User: The target is human NLRP10 (NACHT, LRR and PYD domains-containing protein 10): SLVVLQGSAGTGKTTLARKMVLDWATGTLYPGRFDYVFYVSCKEVVLLLESKLEQLLFWCCGDNQAPVTEILRQPERLLFILDGFDELQRPFEEKLKKRGLSPKESLLHLLIRRHTLPTCSLLITTRPLALRNLEPLLKQARHVHILGFSEEERARYFSSYFTDEKQADRAFDIVQKNDILYKACQVPGICWVVCSWLQGQMERGKVVLETPRNSTDIFMAYVSTFLPPDDDGGCSELSRHRVLRSLCSLAAEGIQHQRFLFEEAELRKHNLDGPRLAAFLSSNDYQLGLAIKKFYSFRHISFQDFFHAMSYLVKEDQ

The starting nanobody, numbered sequentially like the target, is: EVQLVESGGGLVQPGGSLRLSCAASGFTFSHYAMAWYRQAPGKGRELVAGITSEGYTSYADSVKGRFTISRDNAKNTLYLQMNSLRPEDTAVYYCAALRSGFYTWGTPDYWGQGTLVTVSS

The two are predicted to dock like this:
Amino acid sequence: SLVVLQGSAGTGKTTLARKMVLDWATGTLYPGRFDYVFYVSCKEVVLLLESKLEQLLFWCCGDNQAPVTEILRQPERLLFILDGFDELQRPFEEKLKKRGLSPKESLLHLLIRRHTLPTCSLLITTRPLALRNLEPLLKQARHVHILGFSEEERARYFSSYFTDEKQADRAFDIVQKNDILYKACQVPGICWVVCSWLQGQMERGKVVLETPRNSTDIFMAYVSTFLPPDDDGGCSELSRHRVLRSLCSLAAEGIQHQRFLFEEAELRKHNLDGPRLAAFLSSNDYQLGLAIKKFYSFRHISFQDFFHAMSYLVKEDQ
Amino acid sequence: EVQLVESGGGLVQPGGSLRLSCAASGFTFSHYAMAWYRQAPGKGRELVAGITSEGYTSYADSVKGRFTISRDNAKNTLYLQMNSLRPEDTAVYYCAALRSGFYTWGTPDYWGQGTLVTVSS
């Protein structure tokens, strides 16, 4: 079967997908139904050197000794989770064109169109904006909407985020007093940003006197809290502005070219120190053939979107 | 380089408890899903418990309710609290780090050397 999970940025699609793989692996989800579950991150597919099914399987397993023949013996017992269809990168499609291949000849498109492994099960996660590109590929799909956190789930999230129950209660009380902030926490990604911001304020001994009143203010509160001080100790405001401008530039370049993974050299091109900016950028190691290579991404796609939008304001302030 | 070093294994009587630890270095611990696997004599390795980078946990049915997996990202350490131990829990326990998730086939990106747990009267 084919299921499309759709939801706005930050609604927990990736977290759900990864939890499903873990629960399947322990035997608590779909016991006995699937012999193998494969997680495919669409933003990472550009790193795949070849567009062959065996290479996708080796990539997903992290093991060039995966028993491909055994895996493919019963395709109806396979589940592929294609996470983040809206994050399929344009350089991957351009790579296919350079080889004289159209996008419909890509392995992912052949899987989605049911031309490759037509009896396997597919779970595709995406933001709704990408449905226009996905729907023409689908034949028979169930659509499920992820709505975000219920009020009970928000309370549990705050309780689990903070190690101290008193801190959790204080943070949640602050959020509940602001209807706009409370409603924004329906989105798990925003909820994380808010919790991180409040934790940062509490660790710095600050009293929260005003709360953000829109999504832009939420992100700005986070940025103001976690943007690192300048190492030279002098003009910290100018140095923070320079780093902020560099993050905006990286985000804008990425969005313009539909790129979501960045090499370390690209960060250096933008004068960004990835390890110092862990609050905004995450890194992952990927095996590319025999080599392991580090790539960076914004911790959440919403950060990339936010910094891209802000880049127009930074340019005008020139 | 990457190291996963288990400790806490040993001999224990049935019904007893042990706490396993796995100290990690050489990679960004908080970005990896972590797991405990075990291998009994003459058997393959099996996934016992896993914990995602976000902190969600899952357990094999054979240990559910008796074992608790946890992680301390500040100390780069993975734990497994094993209570109500049975002779069937006797195995070498391995710490594992997984970037791409959990599969019944396929290998974690990194493995520890293992620590022996023996449950016998």

Advisor: All structures and binding outcomes here are computed predictions, not measurements.

User: Would A33W+L98Q outcompete the starting nanobody?

Advisor: Plausibly not; they are predicted to be equally poor. With a bulky ring in CDR1 and a polar amide in CDR3, the binder still has no reliable placement on the target. The start remains the parent.

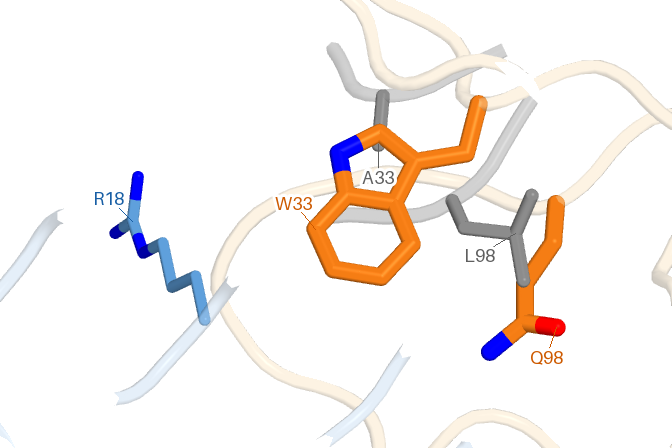
A33W+L98Q near target R18, with old side chains gray, new ones orange and target residues blue. Here and below, any dashes link polar atoms that lie close in one sampled model; only those that persist from model to model count as bonds in the text.

User: Is it true that A33V+L98Q would leave binding unaffected?

Advisor: Yes, predicted binding is essentially unaffected, so the parent stays. The smaller valine also leaves the pose uncertain, so there are no contacts to interpret.

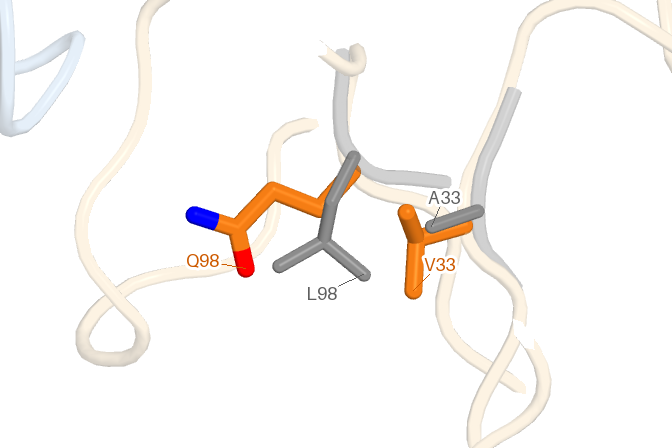
A33V+L98Q, with no target residue close enough to draw.

User: Is L98Q+T107Y predicted to bind more strongly?

Advisor: Yes, it is predicted to bind far more strongly, and becomes the parent. A defined pose emerges, with Y107 in CDR3 resting against target C61 and P67, while Q98 makes no lasting contact. An aromatic ring probably covers that nonpolar patch better than threonine, though neither edit is tested alone.

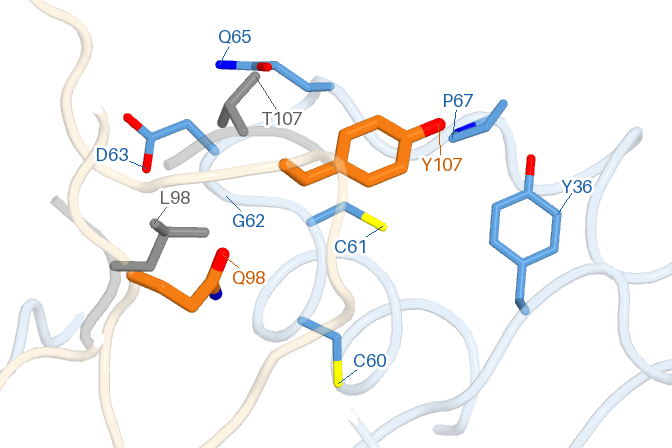
L98Q+T107Y, with target Y36, C60, C61 and P67.

User: Briefly, how does S100E+T104N+D109R change binding?

Advisor: It leaves predicted binding as is, so the parent stays. In CDR3, E100 trades a backbone hydrogen bond to target R18 for a salt bridge, but approaches the target's negative E44. N104 keeps threonine's hydrogen bonds, and R109 newly reaches target Q287. Charge repulsion and lost CDR2 contacts may offset the gains.

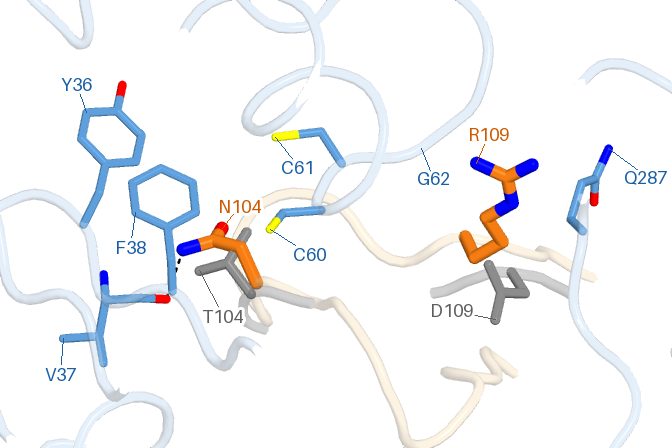
T104N+D109R, with target V37, F38, C60 and Q287.

User: Suppose I introduce H31E+D109R. What happens?

Advisor: Predicted binding increases, making this candidate the parent. In CDR1, E31 lies against target S282, giving up histidine's hydrogen bond to the S283 backbone. R109 bonds to the target's W59 backbone, where aspartate had no stable partner. Arginine's reach may help, but either edit could be responsible.

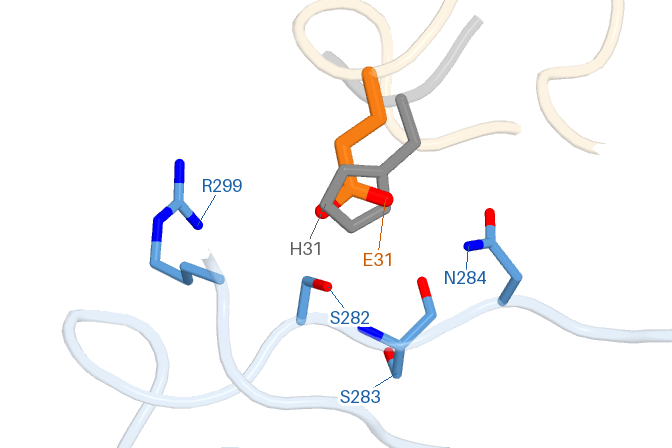
H31E beside target S282, S283, N284 and R299.

User: Would E31N outcompete the parent?

Advisor: Plausibly not; the predictions look evenly matched. N31 leaves target S282 and only grazes N284 and D285. Hydrogen bonds appear elsewhere while binder F102 loses some packing. A negative charge at 31 seems dispensable, though the parent keeps E31.

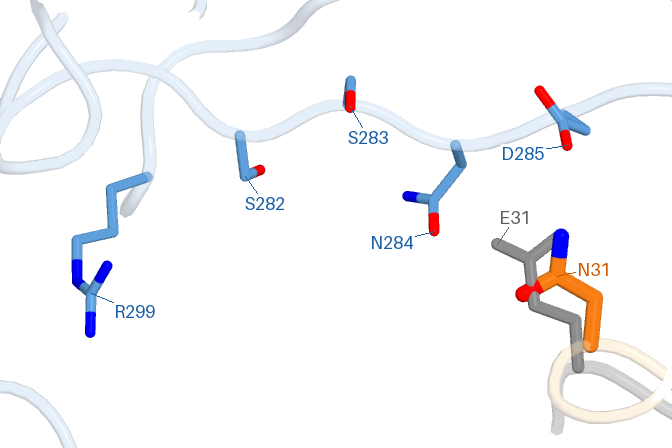
E31N near target S282, N284 and D285.

User: Would E31H+Q98E leave binding unaffected?

Advisor: No, predicted binding probably drops, so the parent stands. H31 keeps the contact with target S282 and adds a hydrogen bond to R299, while position 98 has no steady partner either way. These contacts don't explain a loss.

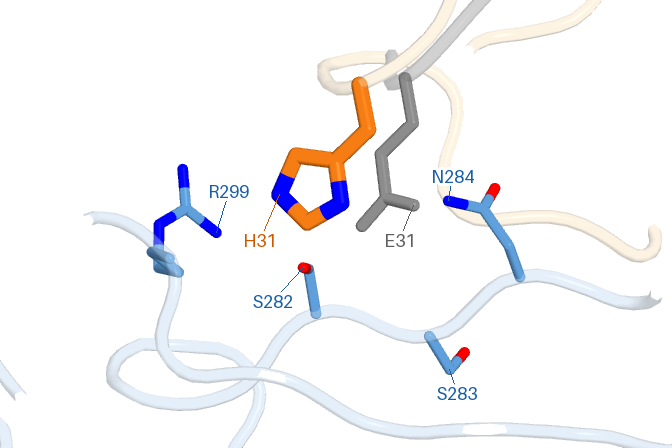
E31H near target S282 and R299.

User: Is E31H+S100M+Y110H expected to bind more strongly?

Advisor: No, its modelled binding is probably weaker, and it is set aside. H31 exchanges packing against target S282 for hydrogen bonds to S283 and N284. M100 leans on target N284, which serine only brushed, and CDR3 position 110 remains unengaged. The cause is unclear.

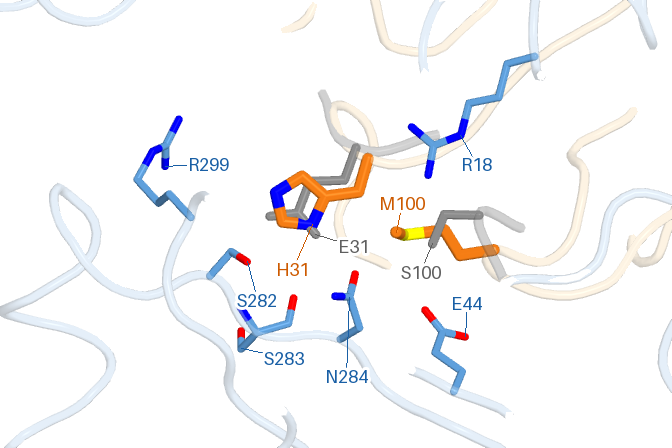
E31H+S100M, with target R18, E44, S283 and N284.

User: What does S100E+G106N do?

Advisor: It boosts predicted binding, giving a new parent. E100 turns a glancing contact with target R18 into a salt bridge and backbone hydrogen bond, while binder E54 loses its own bridge to R18. Where glycine held nothing, N106 in CDR3 nestles against target W24 and Y36 and hydrogen-bonds to the D35 backbone. Both charge pairing and the amide's added reach could contribute.

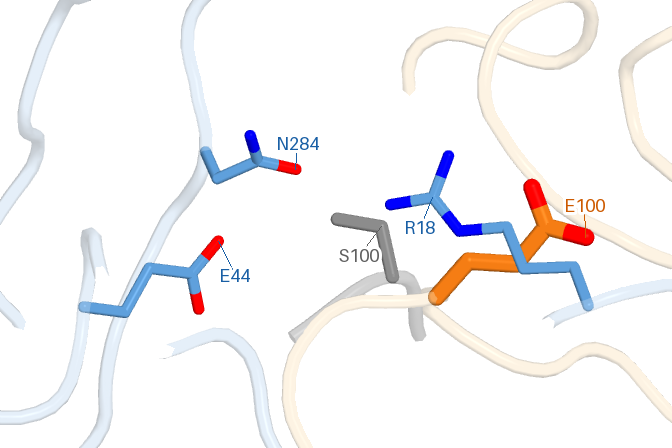
S100E beside target R18, E44 and N284.

User: What if I introduce E31H+E100Q?

Advisor: Predicted binding stays put, as does the parent. H31 engages target A278, S282 and R299, where glutamate made only light contact. Neutral Q100 loses the salt bridge to target R18, but binder E54 takes it over, which may compensate.

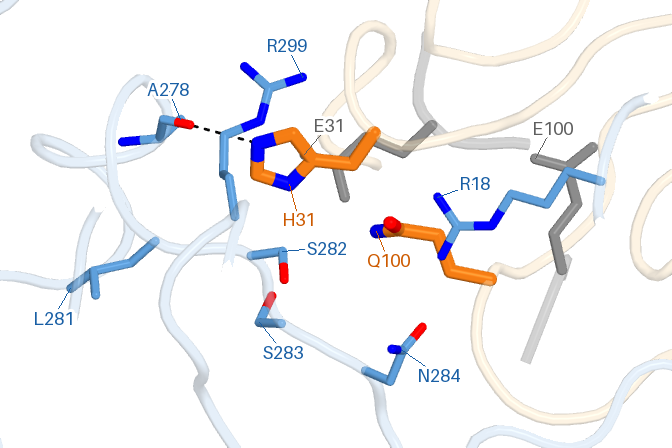
E31H+E100Q, with target R18, A278, S282 and R299.

User: Would S30D+E31H+E54S outcompete the parent?

Advisor: Plausibly not; they are modelled as evenly matched, and the parent stays. Previously unengaged, CDR1 position 30 gains a salt bridge to target R299, and H31 settles against S282. In CDR2, the shorter S54 loses glutamate's hydrogen bond to target T15. These changes may cancel.

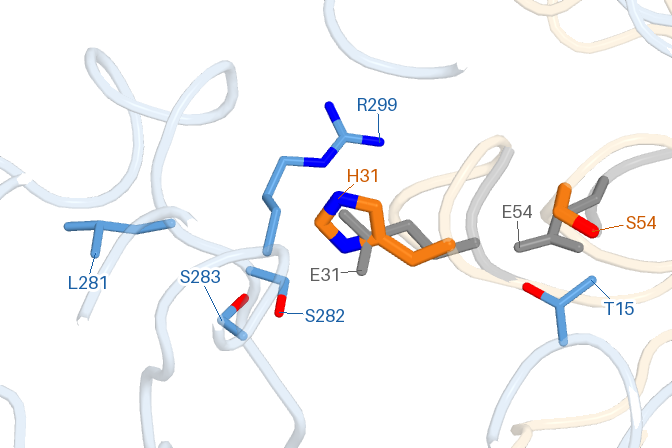
E31H+E54S, with target T15, S282 and R299.

User: Is it true that S30D+E31N+S58N would leave binding unaffected?

Advisor: Yes, essentially, according to the prediction, so nothing carries forward. D30 finds no steady partner this time, while N31 hydrogen-bonds to target N284. In CDR2, N58 preserves serine's contacts with target L22, D23 and T26 and adds a bond to target T28, suggesting either small polar residue fits.

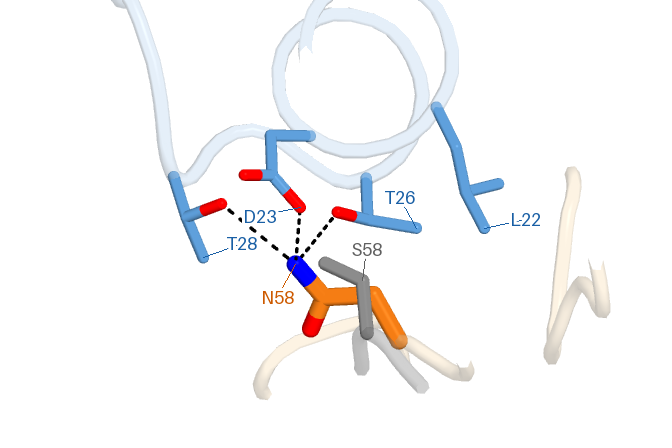
S58N beside target L22, D23, T26 and T28.

User: Is T28K+E31H+N106G predicted to bind more strongly?

Advisor: No, it is predicted to bind more weakly, and the parent stays. In CDR1, K28 gains contact with target A278, and H31 with S282 and R299. Glycine at 106, however, surrenders the hold on target W24, D35 and Y36. That is a plausible cause, though the other edits prevent a firm attribution.

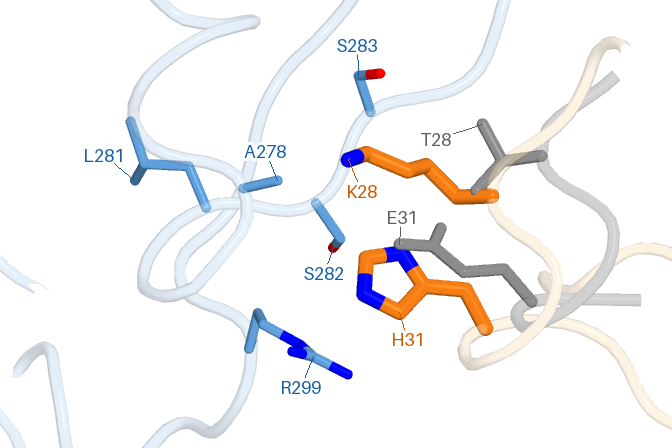
T28K+E31H, with target A278, S282 and R299.

User: What happens if I introduce E31N+Y56S+Y107F?

Advisor: Expected binding stays put, and the parent is kept. Position 31 still only skims the target. In CDR2, S56 retains target K19 but loses tyrosine's contacts with D23. F107 keeps target C61 and P67 and adds Y36, suggesting the ring matters more than the hydroxyl.

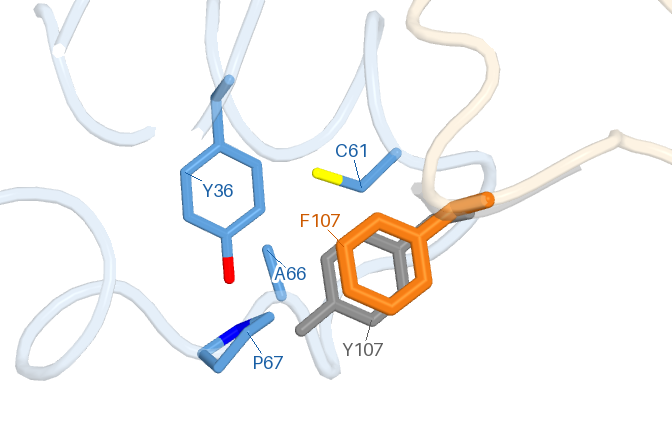
Y107F beside target Y36, C61 and P67.

User: Which design is best overall, and what does this target want?

Advisor: The best carries H31E+L98Q+S100E+G106N+T107Y+D109R and is predicted to bind far better than the start: EVQLVESGGGLVQPGGSLRLSCAASGFTFSEYAMAWYRQAPGKGRELVAGITSEGYTSYADSVKGRFTISRDNAKNTLYLQMNSLRPEDTAVYYCAAQREGFYTWNYPRYWGQGTLVTVSS

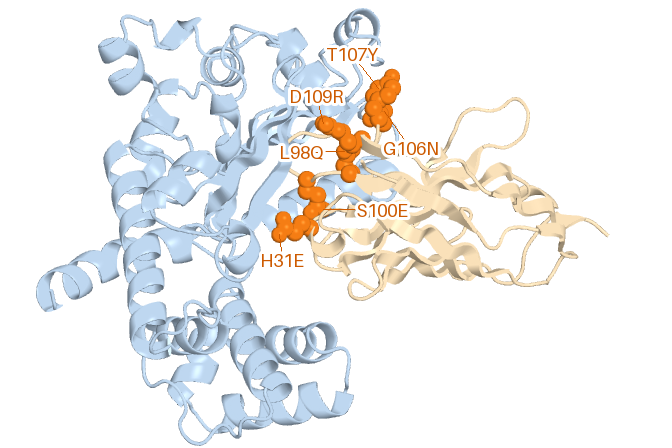
The final complex, with the target pale blue, the binder pale orange and changed side chains as orange spheres.

The predictions favor an interface carried by CDR3. Binder G101, Y103 and T104 pair backbone to backbone with target S41, Y39 and C60. Aromatic F102 covers a largely hydrophobic patch including target V40, L56 and W59, and W105 meets V21, L22 and A25. Binder R99 pairs with target E44. Of these positions only 104 is varied, so their importance is inferred from structure.

Around that core, the predictions favor an aromatic ring at 107, asparagine at 106, an acid at 100 or 54 for target R18, and a small hydrogen-bonding residue at 58. The predictions caution against glycine at 106, and against assuming that extra CDR1 contacts improve predicted binding.